# A nanobody at the surface of a PTS EIIA domain

The starting design was a 125-residue nanobody resting mainly through CDR3 on its target, a PTS EIIA type-2 domain-containing protein. All structures and binding changes described here were computed, not measured.

Target: MNESGTDKIEIVVKKLGDESLDDSFRKILKEKFFDERYIEQKIKNLFNDQFLLQPFLFDDSVFFKDEQKENNEIIVFIGFSEKGIILNDNDNVKFLFIILFSPDLKNKYLELLGYLKRLLSSKNFKQRILSSKDEMEIKETFVKELKDLEI

Starting design: QVQLVESGGGSVQAGGSLRLSCAASGSDIIIKLVGWFRQAPGKEREGVAALNAEDGTTYYADSVKGRFTVSLDNAKNTVYLQMNSLKPEDTALYYCAALIRRYRDGGKSMILLYWGQGTQVTVSA

Predicted structure:
Amino acid sequence: MNESGTDKIEIVVKKLGDESLDDSFRKILKEKFFDERYIEQKIKNLFNDQFLLQPFLFDDSVFFKDEQKENNEIIVFIGFSEKGIILNDNDNVKFLFIILFSPDLKNKYLELLGYLKRLLSSKNFKQRILSSKDEMEIKETFVKELKDLEI
Amino acid sequence: QVQLVESGGGSVQAGGSLRLSCAASGSDIIIKLVGWFRQAPGKEREGVAALNAEDGTTYYADSVKGRFTVSLDNAKNTVYLQMNSLKPEDTALYYCAALIRRYRDGGKSMILLYWGQGTQVTVSA
């Protein structure tokens, strides 16, 4: 049984309202981190990653990443908003993904990103998320679907 | 209110040059970060070049380094992509996207993400 300090993927889920992008970042990162200086540095990194200002828009989702040596494992933060997270005057998204990883896990990150995009292309998967009663049910759905990447 | 509009696409023979523009319309905005992206038929979208407007730092994909240059005209709120030594592999729909700080009544601001509709670049052999 392999475990402990390796390639495990942690999943953190938070239901969001109609917050702005930067407020959404704070709300979801506070589910895992307590140090406000650390959280603000992560938010700064997420906004200042110019190479990945790629339109991370995929369907009704937006993706951000933070690739830093101090990230010990892959953590996937998943924000879900029925009302829509505000991107701009005219556009919102239902899902916000924030993926923290260290550079030595880049291949695993790319594999995970591809898998997430496949899930978000499935109408059945999105309907299961929409019919979920709370954050725990949403998290269990994602954990179940992403288990294959742990092995 | 705020729009990003790309222009400058077209057809060119290999070895030629094009200059793309991405104009940000709107008042009370500050461009923070801007990126150029492209998508060829049947391929995933990829980042091409980016510029941090706050400190002037630029980024380029390995496939375009030395051939493409990104720049910003703050007076016009316009970002340019100068594309030289074009290759057939550069054929794609090119988009810009930007993170923009927008100020509202009461002095509050928000960080907003905008993107354009794209402009086609076609490079023939």

Numbering is sequential along each chain, and residues are the nanobody's unless marked as the target's. L112, L113 and Y114 lay along target L87, N88 and D89, with L113 supplying backbone hydrogen bonds and W115 packing alongside. R102 and the V2 backbone also engaged target D89. L33, L99 and I111 met the helix bearing target F47 and N48.

## The helix and the strand edge

In the first trial, L99G+R102E appeared to impair predicted binding severely. L99 had rested on target F47, and R102 had formed a salt bridge with target D89. Glycine removed a hydrophobic side chain and glutamate reversed a charge. Either could have hurt, and the variant could not be placed reliably.

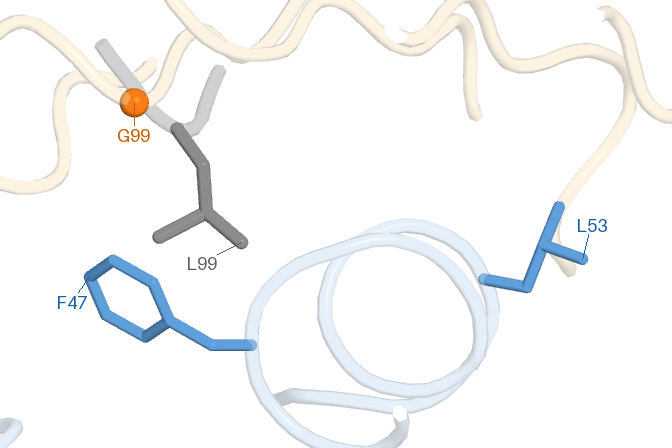
L99G beside target F47 and L53, with the old side chain gray, the new orange and target residues blue. In every panel, a dashed line is a polar contact in that particular model; some don't hold up in repeat predictions, and the text doesn't count them.

L33M+N52F was flagged for a possible loss of predicted affinity. Residue 33 shifted its packing from target N48 to target L53, while F52, like the asparagine before it, only grazed target N48. The added bulk apparently found little to grip.

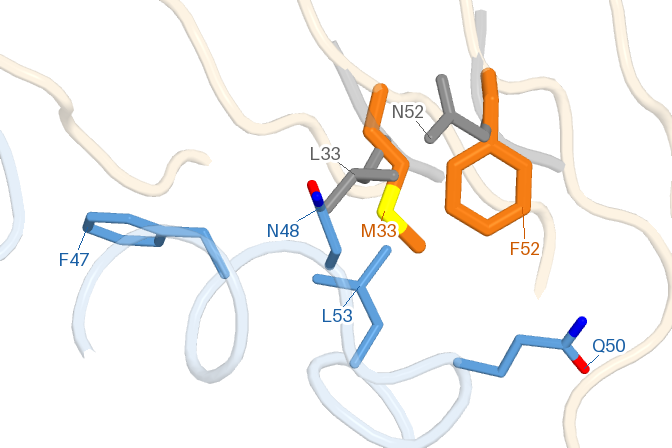
L33M+N52F near target F47, N48, Q50 and L53.

L33V+M110Q left predicted affinity about as it was. Valine packed on target L52 instead of N48, glutamine loosened the contact with target S20, and V2 lost its hydrogen bond. These contacts seemed dispensable or replaceable, and the starting design remained the running best.

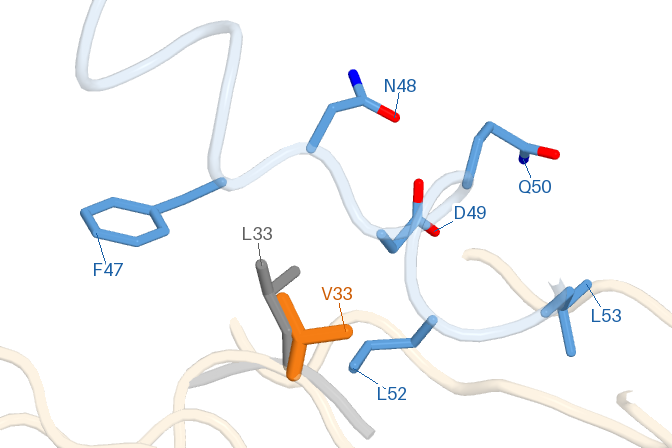
L33V near target F47, N48, L52 and L53.

With L51E+Y114R, binding was expected to fall far below the running best. Y114 had packed on target N88 and hydrogen-bonded to target D89, whereas L51 had no stable contact. No dependable complex emerged. Losing the ring, or placing a charge at a usually inward-facing position, could have been responsible.

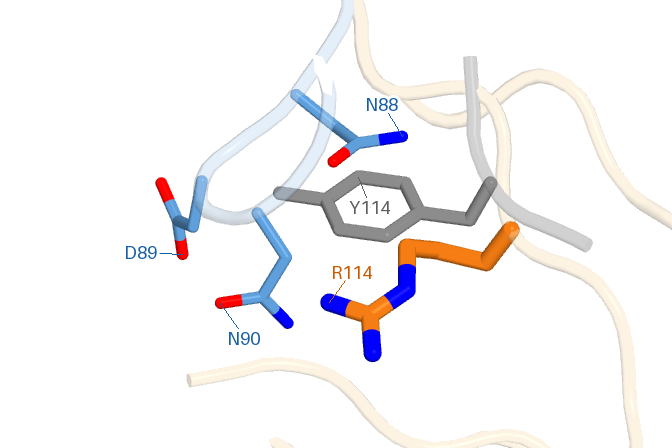
Y114R beside target N88, D89 and N90.

L51I+R102G appeared inconsequential for modelled binding. Residue 51 still made no lasting contact, and target D89 lost both the R102 salt bridge and the V2 hydrogen bond. The bridge therefore probably contributed little, as is common where water competes for charged groups.

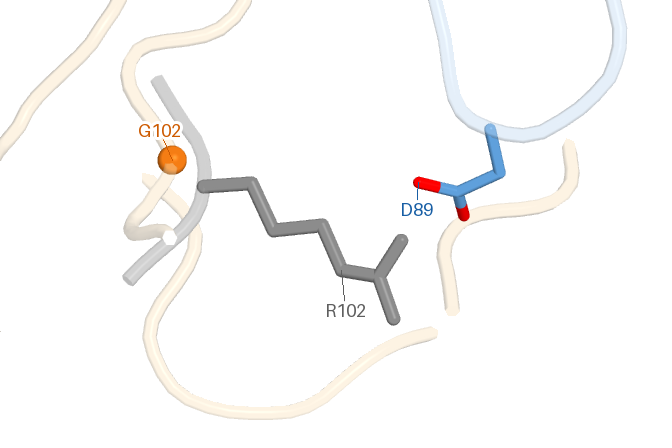
R102G beside target D89.

Calculations indicated that Y59E+L112I strongly disfavored complex formation. L112 had packed on target L87 and N88, while Y59 had no steady partner. Isoleucine branches nearer the backbone and may have fitted poorly, but without a credible pose its effect could not be separated from that of the new charge.

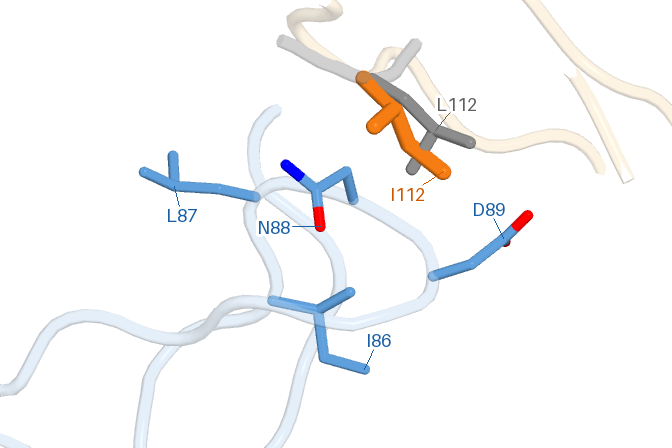
L112I beside target I86, L87, N88 and D89.

R102G+L112I appeared to impair predicted binding. The salt bridge and V2 bond vanished again, and I112 retained target N88 but lost target L87, against which L113 now packed. Since R102G had been tolerated earlier, the altered branching at 112 was the likelier cause.

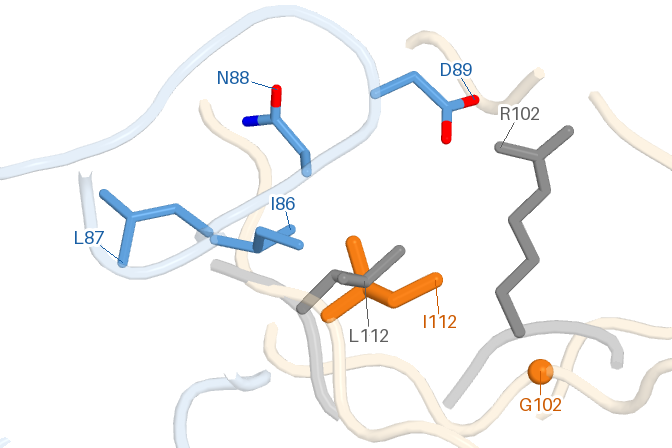
R102G+L112I near target I86, L87, N88 and D89.

## The aromatic patch and its rim

L99F+M110Q was flagged for a possible gain in predicted affinity and became the running best. F99 kept target F47 and also reached target F64, suggesting that a ring filled this aromatic patch better than leucine. Q110 still packed on target S20, the I111 backbone gained a hydrogen bond to target D22, and V2 lost its bond. Neither edit was tested alone.

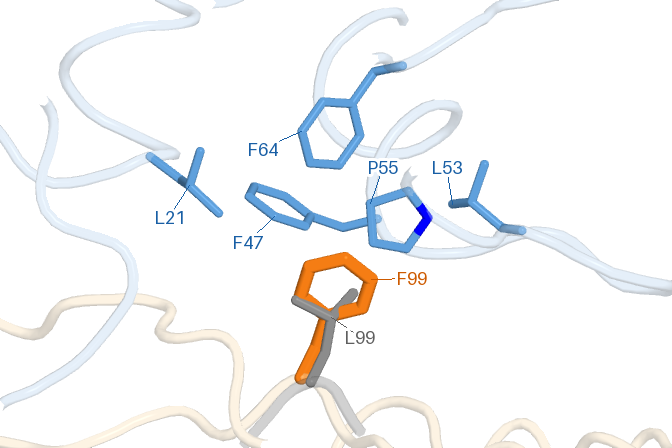
L99F among target L21, F47, L53, P55 and F64.

G35N+N52Y weakened predicted affinity. In the running best, N52 hydrogen-bonded to target N48; tyrosine replaced that bond with packing on target K44 and N48. N35 reached target F51, and Y59 met target Q50. The extra contact perhaps failed to repay a lost hydrogen bond and a polar amide set against a ring.

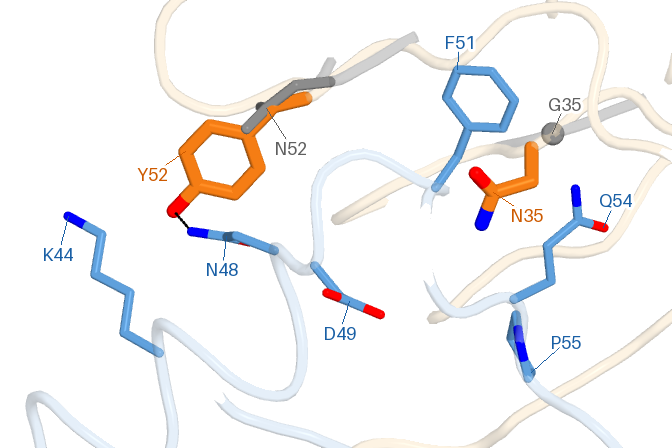
G35N+N52Y near target K44, N48 and F51.

With F99Y+L112Y, binding was expected to decrease. Y99 kept target F47 and F64, Y112 added target I86, and Q110 gained hydrogen bonds to target S20 and D23, but N52 lost its bond to target N48. That loss, or burying a hydroxyl among phenylalanines, may have outweighed the gains.

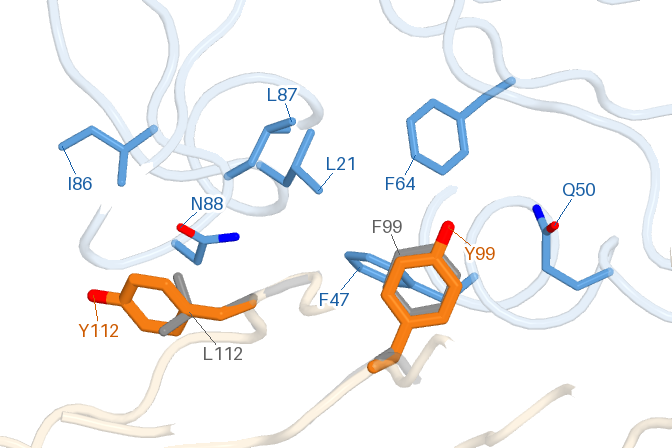
F99Y+L112Y near target F47, F64, I86, L87 and N88.

## The CDR3 backbone and neighboring loops

Y59F+L113F appeared inconsequential for predicted binding and was not kept. Residue 59 lost its packing on target L52, while F113 preserved the backbone hydrogen bonds to target L87 and N88. Such bonds can survive an exchange of one bulky side chain for another.

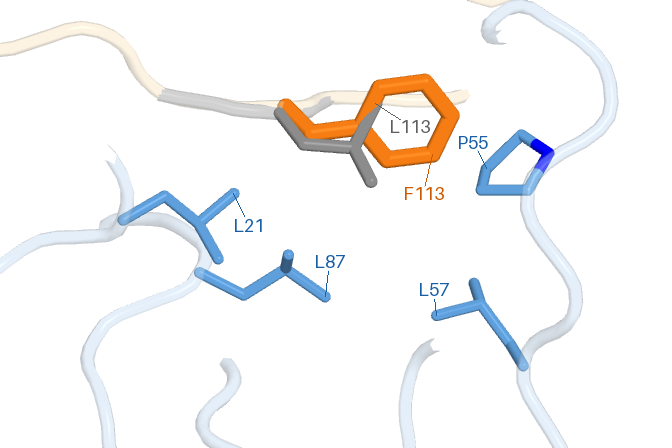
L113F among target L21, P55, L57 and L87.

Calculations indicated that S109N+L113G strongly disfavored the complex. Residue 109 lost only a glancing contact with target D22, and G113 kept both backbone bonds, so the contacts did not explain the drop. Glycine may have made this segment too flexible to hold its binding shape.

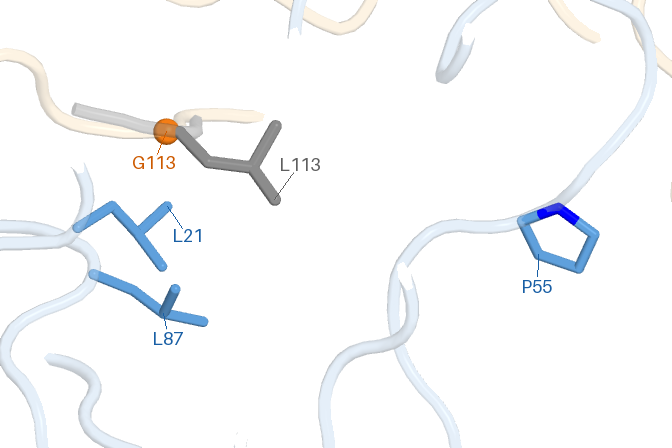
L113G near target L21, P55 and L87.

F99N+Q110S appeared to impair modelled binding. N99 lost target F64 and scarcely reached target F47, while S110 only brushed target S20 and D22. Although L113 gained packing on target L21, a small polar residue at 99 was probably a poor partner for the aromatic patch.

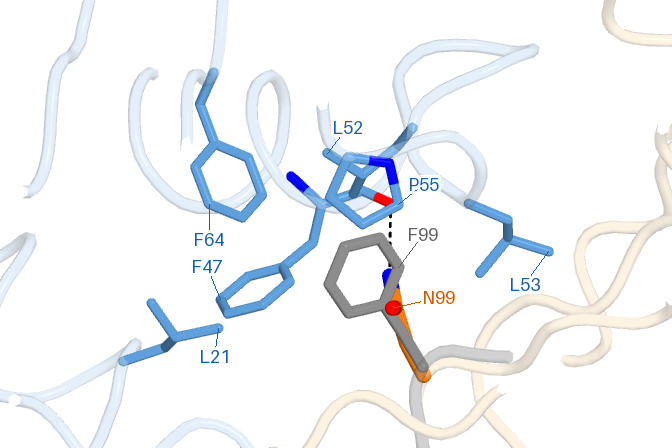
F99N near target L21, F47 and F64.

Y59E+Y114G was flagged for a large loss of predicted affinity. The two rings had packed on target L52 and N88, respectively, and no trustworthy pose remained without them. Y59E and a replacement of Y114 had each featured in an earlier steep decline, so either could have contributed.

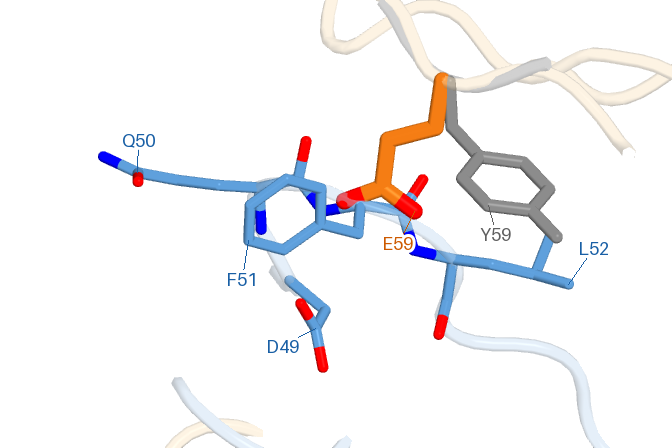
Y59E, with the variant laid onto the earlier design's pose, near target D49, Q50, F51 and L52.

N52S+I111P sharply weakened predicted affinity. N52 had bonded to target N48, while I111 had packed on target D22 and F47 and bonded to the former through its backbone. Proline lacks an amide hydrogen and constrains the chain, and serine has a shorter reach than asparagine. Both were plausible causes, though the variant's placement was too uncertain to tell.

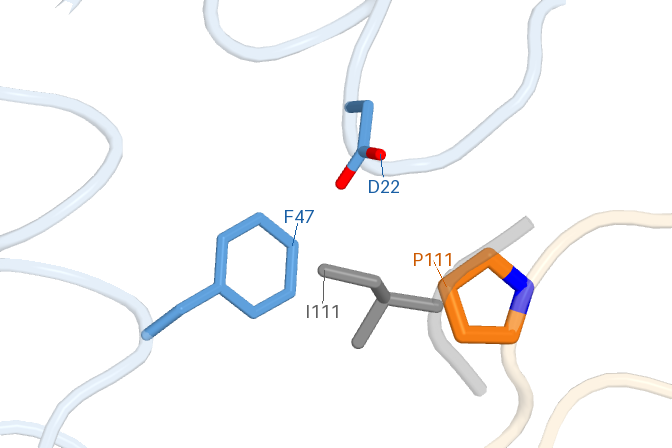
I111P beside target D22 and F47.

## CDR1 alongside CDR3

With K32Y+L113F, binding was expected to increase, and both edits were carried forward. K32 had lacked a stable contact, whereas Y32 packed on target F47. F113 kept its backbone bonds, and Y114 gained a hydrogen bond to the backbone of target D89. Because L113F had earlier been part of a neutral pair, the new ring at 32 was the likelier contributor.

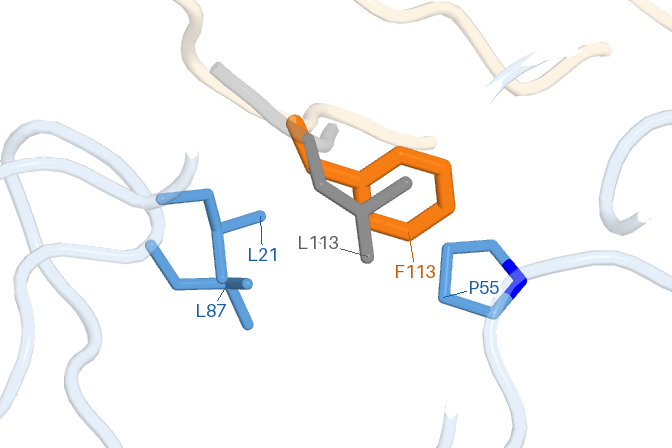
L113F near target L21, P55 and L87.

I30R+L112Y left predicted affinity essentially unchanged and was set aside. Residue 30 had no steady partner before or after. Y112 added target S20 and I86, and Q110 engaged target S20 and D23, but Y114 lost both hydrogen bonds to target D89. The gains and losses may have cancelled.

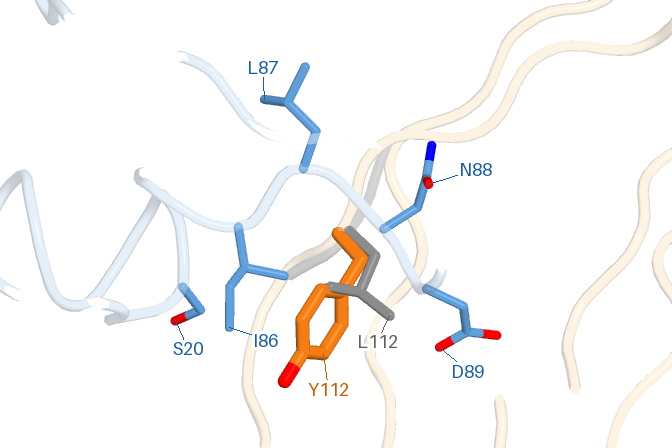
L112Y near target S20, I86, L87, N88 and D89.

Calculations indicated that V34L+F99L disfavored complex formation. Residue 34 lost its faint contact with target F51, and leucine at 99 kept target F47 but gave up target F51 and F64. This again suggested a preference for phenylalanine, although V34L may have shared the cost.

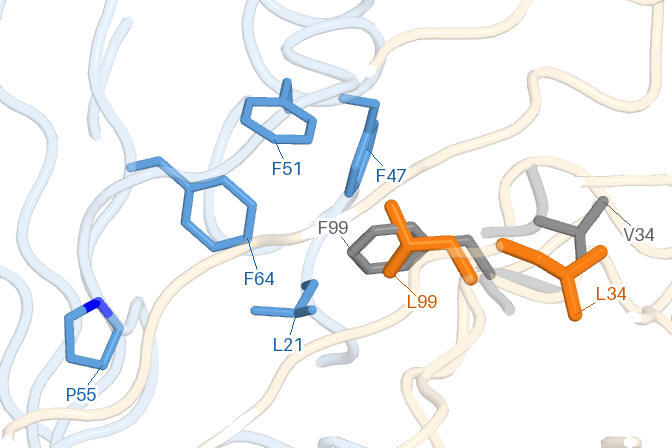
V34L+F99L near target F47, F51 and F64.

## What this target wants from a binder

The best design carried K32Y+L99F+M110Q+L113F. Its predicted binding was far better than that of the starting design, with moderate confidence in the modelled interface.

Final design: QVQLVESGGGSVQAGGSLRLSCAASGSDIIIYLVGWFRQAPGKEREGVAALNAEDGTTYYADSVKGRFTVSLDNAKNTVYLQMNSLKPEDTALYYCAAFIRRYRDGGKSQILFYWGQGTQVTVSA

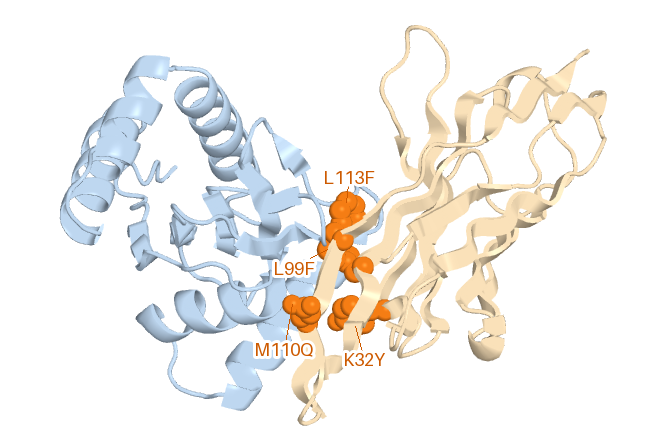
The final complex, with the target pale blue, the nanobody pale orange and side chains that differ from the start as orange spheres.

The predictions favored hydrophobic cover over target F47, F51 and F64, with phenylalanine at 99 supported by tyrosine at 32, leucine at 33 and isoleucine at 111. Along target L87 to D89, they favored leucine at 112, a bulky hydrophobic residue with intact backbone bonds at 113, and tyrosine at 114. At the rim, the favored design kept hydrogen bonds from N52 to target N48 and from the I111 backbone to target D22, while the R102 salt bridge seemed optional.

Although edits always came in pairs, the predictions argued against small or polar residues at 99, proline at 111, isoleucine at 112, glycine at 113, loss of the ring at 114, and glutamate at 51 or 59. More contacts alone did not ensure better predicted binding, particularly when an existing hydrogen bond was given up.